The starting design is a 93-residue minibinder that lays helices 1 and 4 against the OB-fold nucleic acid binding domain from Trueperella. Every structure here is modelled, and each effect on binding comes from a calculation rather than an experiment.

Target: MREKSVLTGAVRAITYPGVGTPARLHIRLQTARGIISLIFLSRETIECIDIGSQLTVTGTLTTHRAIPTMFNPSYVVEDSHEQQQ

Starting design: SDEVDRSLEDAIALLGVLIDDVDDELEKSKSKKKRRRLRQERKDIVDAKKFLKFILRSKLSDREKKKLIRRAARFARRKFSKKKARHLAILLN

This is the structural model for those sequences.
Amino acid sequence: MREKSVLTGAVRAITYPGVGTPARLHIRLQTARGIISLIFLSRETIECIDIGSQLTVTGTLTTHRAIPTMFNPSYVVEDSHEQQQ
Amino acid sequence: SDEVDRSLEDAIALLGVLIDDVDDELEKSKSKKKRRRLRQERKDIVDAKKFLKFILRSKLSDREKKKLIRRAARFARRKFSKKKARHLAILLN
């Protein structure tokens, strides 16, 4: 079953790769259904994402090391819904 | 194209994650049978990674690359543990 899931949540943790290790960016996202893991392959950083950022992610949800995980999801960073005009 | 090549780069990186998973399982396993199976799986994953690197560096068209990627996915379904093969299949969809 390879249907895409769409989930929205807040970034709780960002783990950057260690010095001299392969580039992988790990993000833990708190969604209404619990914490999921996002693994971005071949990346060391992601612009415009910080702890507390609200993300909407689209990808195939699987399980990796017993944690619900998306590899290389598509994402949209939601701005704070503040007054902007 | 950048899209197909990017998919290959990501699949190669995922195979690296799977090799790390096998190495972790080897560290925890004491069974000679299980360790032998894990070492064979590790070799098969490394071979798939080399094949995808070859495809990435080739001058083949996107269509030809996609055909070879599907062949690599079939190899993984046959040789990797079911869960690991599924991760690769999902990434390559």

On binder helix 1, A13, L14 and V17 rest against target L41, F71 and R24 respectively, all strand residues. Binder D10 hydrogen-bonds to target N72, while binder D20 and D21 form salt bridges with target R24 and R65. On helix 4, K83, H87 and I90 line the target stretch from T60 to T63. This design is our initial lead, and each step mutates the current lead.

## Step 1: positions 9 and 87

Changing E to D at position 9 and H to L at position 87 leaves predicted binding about the same. Either acid at 9 only grazes target S42. Leucine keeps the histidine's packing against target T62 and F71 but cannot hydrogen-bond to the backbone of T63. Nonpolar contact may compensate, though the mutations are not separated. Neither is kept.

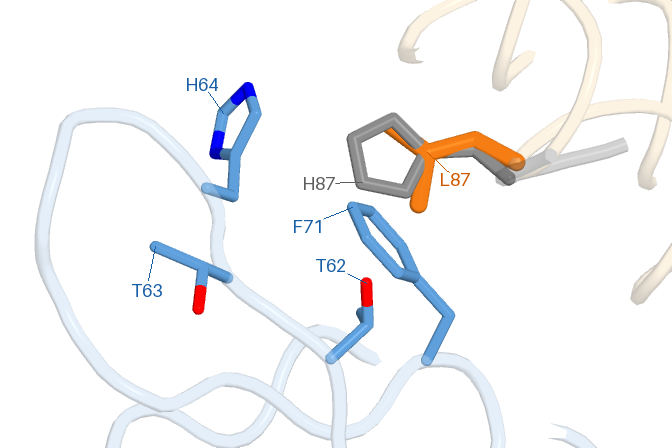
H to L at position 87 beside target T62, T63, H64 and F71, with the old side chain gray, the new one orange and target residues blue. Only one of the repeated predictions is pictured each time, with dashes for its possible hydrogen bonds; the text counts only contacts that most of the models share.

## Step 2: position 83

K to Q at position 83, on helix 4, is predicted to improve binding. Lysine simply leans on target T63, whereas glutamine hydrogen-bonds to target T62 and the T63 backbone. An amide can both donate and accept hydrogen bonds, which probably suits this polar strand. Q83 joins the lead.

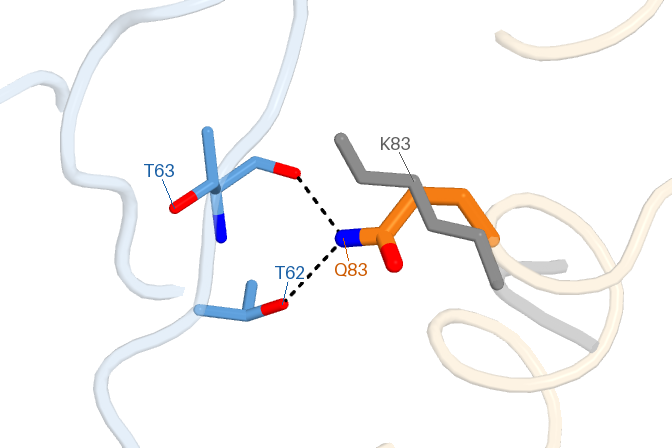
K to Q at position 83, with target T62 and T63.

## Step 3: positions 13, 24 and 83

The combination of A to G at position 13, D to V at position 24 and Q to V at position 83 comes out far behind in the prediction. The binder can no longer be placed reliably. In the lead, A13 touches target L41, D24 pairs with target R65, and Q83 bonds to the strand. Glycine loses a methyl group and tends to destabilize helices, while valine offers neither charge nor side-chain hydrogen bonds. Any of these could matter, and all are discarded.

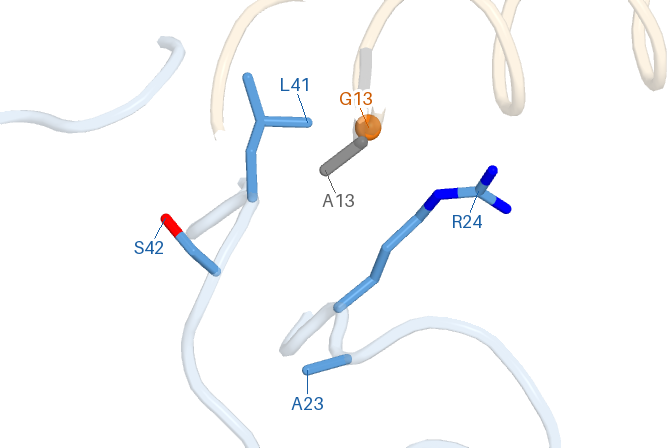
A to G at position 13, with target A23, R24, L41 and S42.

## Step 4: position 90

With I to V at position 90, predicted affinity is lower. Both residues sit against target T60 from helix 4, so the contact partner does not explain the difference. Valine is one carbon shorter and may fill the space less completely. I90 stays.

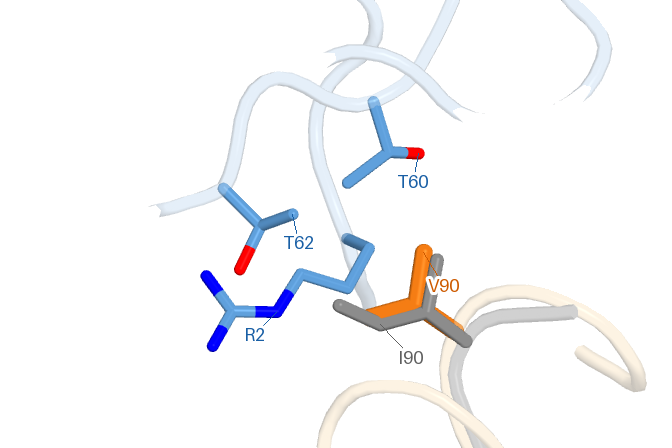
I to V at position 90, with target R2, T60 and T62.

## Step 5: position 87

H to R at position 87 makes predicted binding much weaker, and the docking becomes uncertain. In the current lead, H87 hydrogen-bonds to target T62 and the T63 backbone while nestling against T62, H64 and F71. Arginine is long and charged, and plausibly fits poorly in this close, partly aromatic site. Histidine remains.

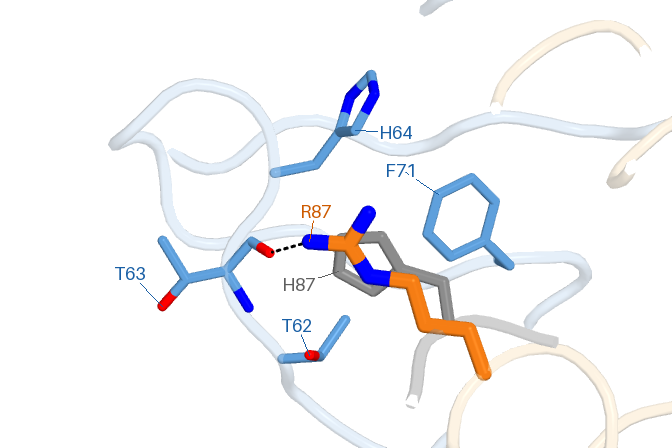
H to R at position 87, with target T62, T63, H64 and F71.

## Step 6: position 87

Substituting H to M at position 87 is predicted to impair binding. Methionine still touches target H64 and F71, but gives up the hydrogen bonds and the packing against T62. Leucine, tolerated in the different background of step 1, retained that packing, so losing T62 altogether may be the cost. The lead is unchanged.

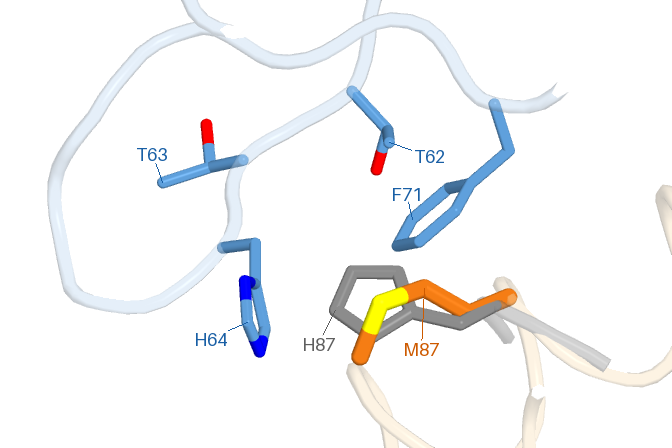
H to M at position 87, with target T62, T63, H64 and F71.

## Step 7: positions 80 and 86

Together, F to L at position 80 and R to F at position 86 come out ahead in the prediction. Loop position 80 has no lasting target contact either way. On helix 4, R86 only brushes target L61 and T62, whereas F86 lies against target R2, T60 and T62. Elsewhere, a backbone hydrogen bond between binder E9 and target S42 disappears. The ring's broader contact is a plausible source of the gain, but it is not isolated from L80. Both are carried forward.

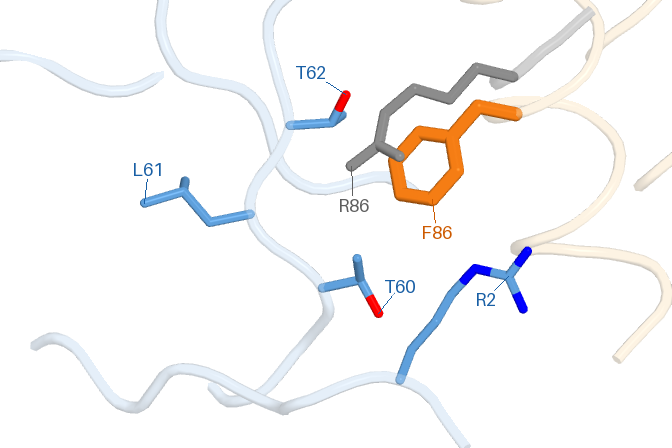
R to F at position 86, with target R2, T60, L61 and T62.

## Step 8: position 20

After D to Q at position 20, predicted affinity is essentially unchanged. The salt bridge to target R24 goes, and glutamine merely skims target R65. Meanwhile, the bond between binder E9 and target S42 returns, and binder D10 settles against target L41. These adjustments along helix 1 may offset the loss. The lead keeps D20.

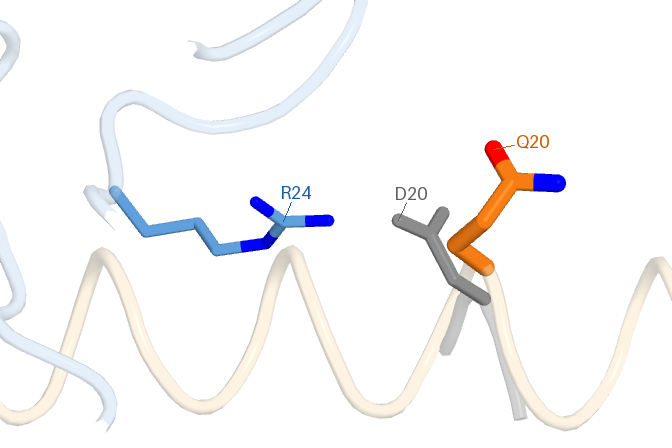
D to Q at position 20, with target R24.

## Step 9: position 24

For D to K at position 24, predicted binding is far weaker. Binder D24 forms a salt bridge with R65 in a target loop, and the lysine variant has no dependable binding mode. Reversing the charge likely turns attraction into repulsion. D24 is retained.

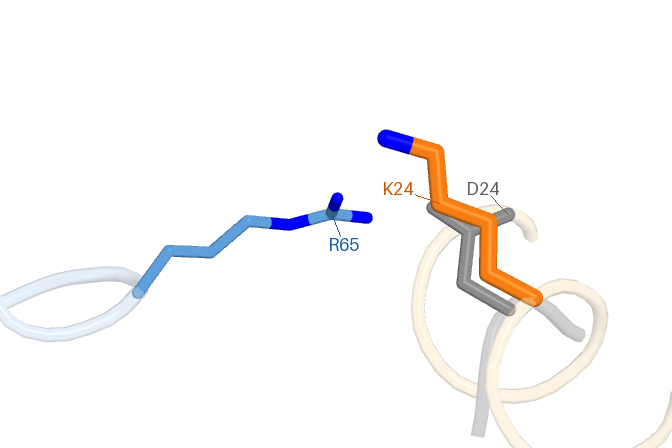
D to K at position 24, laid onto the earlier design's pose, with target R65.

## Step 10: positions 9, 21 and 87

Combining E to P at position 9, D to N at position 21 and H to F at position 87 is predicted to impair binding severely. No trustworthy complex emerges. E9 hardly contacts the target, but proline can disrupt helix 1. D21 hydrogen-bonds to target H64 and pairs with R65, and asparagine removes its charge. Phenylalanine cannot reproduce H87's hydrogen bonds. The blame cannot be apportioned, and none is kept.

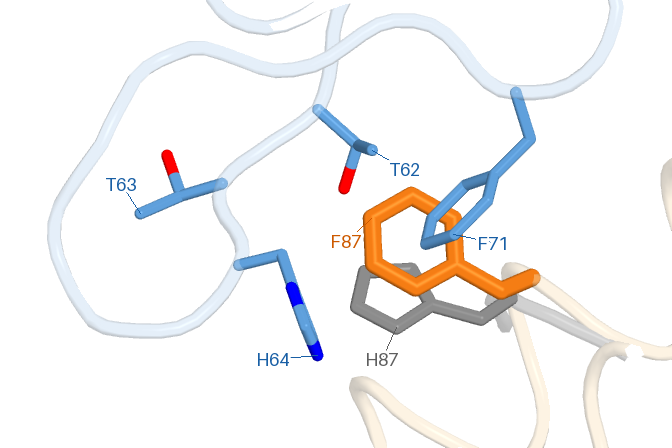
H to F at position 87, laid onto the earlier design's pose, with target T62, T63, H64 and F71.

## Step 11: position 87

With H to N at position 87, predicted affinity is higher. Asparagine gives up contact with target H64 but preserves the hydrogen bonds to T62 and the T63 backbone, along with the packing against T62 and F71. Binder Q83 regains a hydrogen bond to T62 that had lapsed and now rests on T63, while binder L91 leaves target N72. The smaller side chain may let helix 4 seat better along the strand. N87 enters the lead.

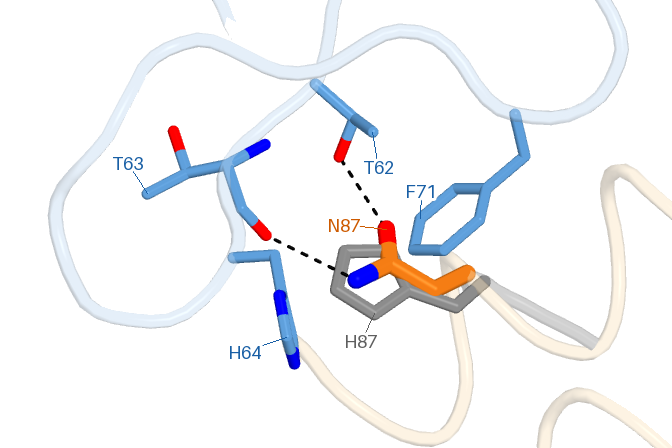
H to N at position 87, with target T62, T63, H64 and F71.

## Step 12: position 2

D to A at position 2 comes out level in the prediction. This spot at the start of helix 1 makes no persistent target contact with either side chain, which fits the indifference. The mutation is not adopted here.

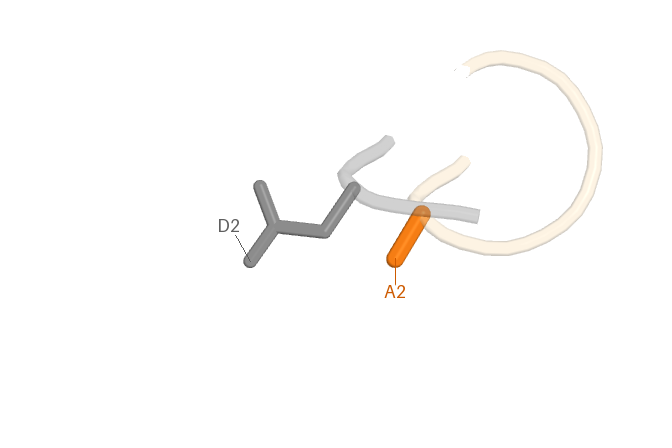
D to A at position 2, with no target residue close enough to draw.

## Step 13: positions 2, 18 and 86

Predicted binding is stronger with D to A at position 2, L to N at position 18 and F to W at position 86. Position 2 remains away from the target. On helix 1, N18 loses leucine's faint touch on target H64. W86 only grazes target T62, where F86 lay against R2 and T62, so the contacts do not explain the gain. Since A2 alone made no difference, N18, W86 or the combination is the likelier cause. All three are carried forward.

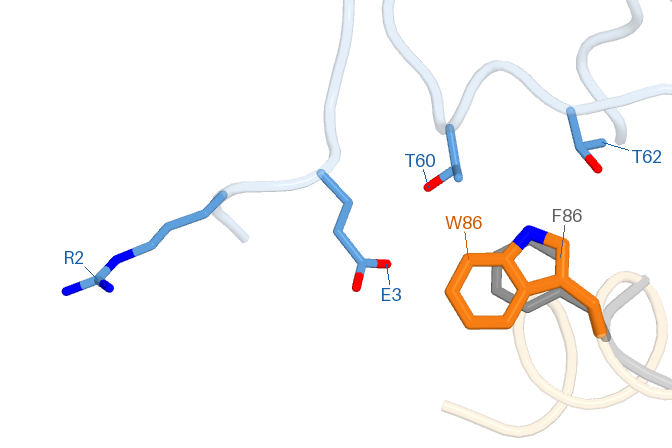
F to W at position 86, with target R2, E3, T60 and T62.

## Step 14: positions 87 and 93

The pair N to Q at position 87 and N to F at position 93 comes out far behind in the prediction. Q87 keeps the hydrogen bonds to the target strand but loses F71. Binder Q83 loses its bond to target T62 and its packing against T63, and binder I90 also parts from T62. At the binder's tail, F93 drops a marginal contact with target M1. The longer amide may displace helix 4, although F93 could contribute. Both are set aside.

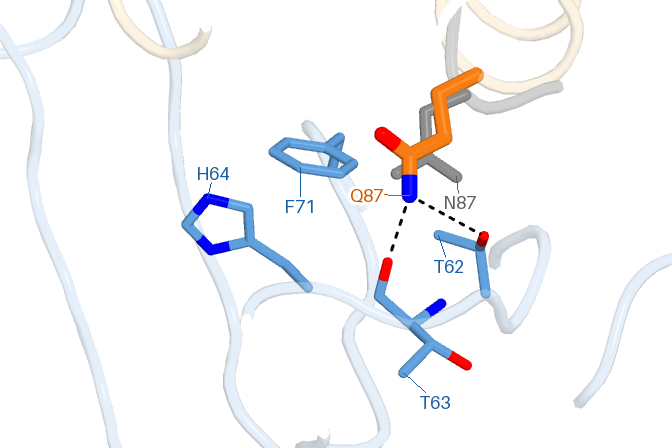
N to Q at position 87, with target T62, T63, H64 and F71.

## Step 15: position 20

D to K at position 20 gives much lower predicted affinity. The lead's salt bridge to target R24 gives way to an unreliable placement of the whole binder. Neutral glutamine was tolerated in step 8, so the likely problem is a positive charge facing arginine, more than the missing bridge. D20 stays.

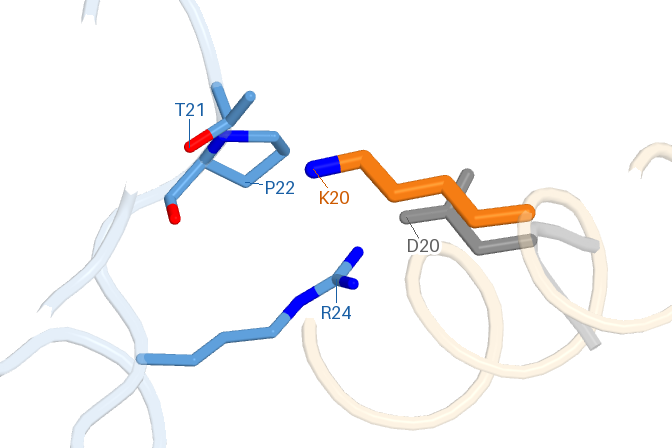
D to K at position 20, laid onto the earlier design's pose, with target T21, P22 and R24.

## Step 16: positions 24 and 93

Making D to W at position 24 and N to L at position 93 is predicted to impair binding greatly, leaving the binder's position unresolved. Tryptophan replaces the acid paired with target R65 with a bulky neutral ring, while leucine replaces a residue only lightly touching target M1. Position 24 is the stronger suspect, given step 9, but this remains an inference. Neither is kept.

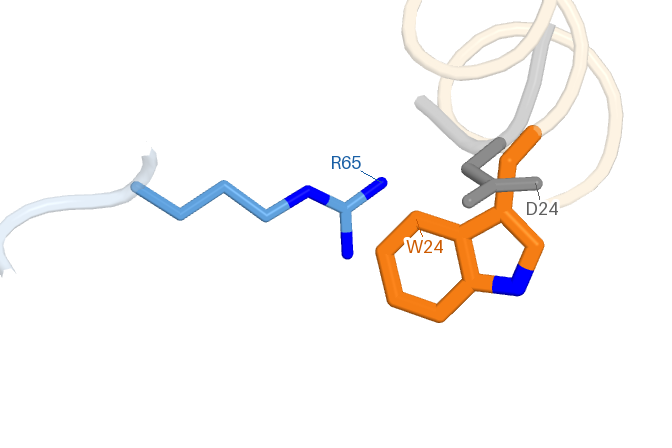
D to W at position 24, laid onto the earlier design's pose, with target R65.

## The resulting design

The best design overall is the lead from step 13, carrying A2, N18, L80, Q83, W86 and N87. It comes out far ahead of the start in the prediction, with a confidently modelled interface.

Final design: SAEVDRSLEDAIALLGVNIDDVDDELEKSKSKKKRRRLRQERKDIVDAKKFLKFILRSKLSDREKKKLIRRAARFARRKLSKQKAWNLAILLN

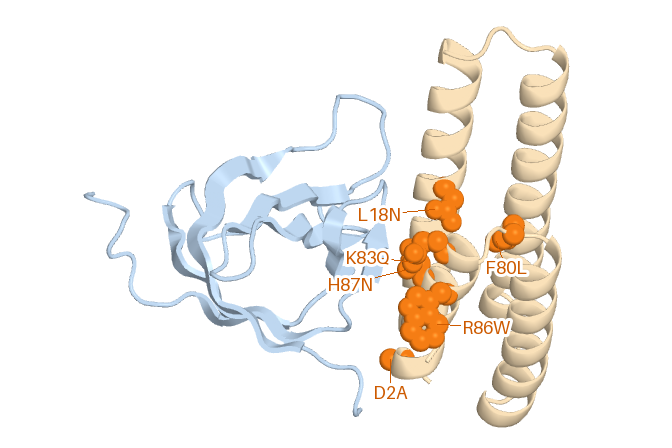
The whole final complex, with the target pale blue, the binder pale orange and side chains that differ from the start as orange spheres.

On helix 4, the predictions favor neutral amides that hydrogen-bond to target T62 and the T63 backbone: glutamine at 83 and asparagine at 87, where it also reaches target F71. Size seems to matter too. Arginine and methionine fare poorly at 87, as do glutamine and phenylalanine in combination with other mutations. Isoleucine is preferred to valine at 90. Aromatic residues at 86 appear in improved designs, though never as the sole change.

On helix 1, the predictions favor acids facing the target's arginines: D20 opposite R24, and D21 and D24 opposite R65. Position 20 tolerates glutamine, whereas every design replacing binder D24 falls far behind. Binder A13, L14 and V17 supply nonpolar contact with target L41, F71 and R24, and binder D10 bonds to target N72, although none is tested alone. The clearest thing to avoid on this helix is positive charge at 20 or 24.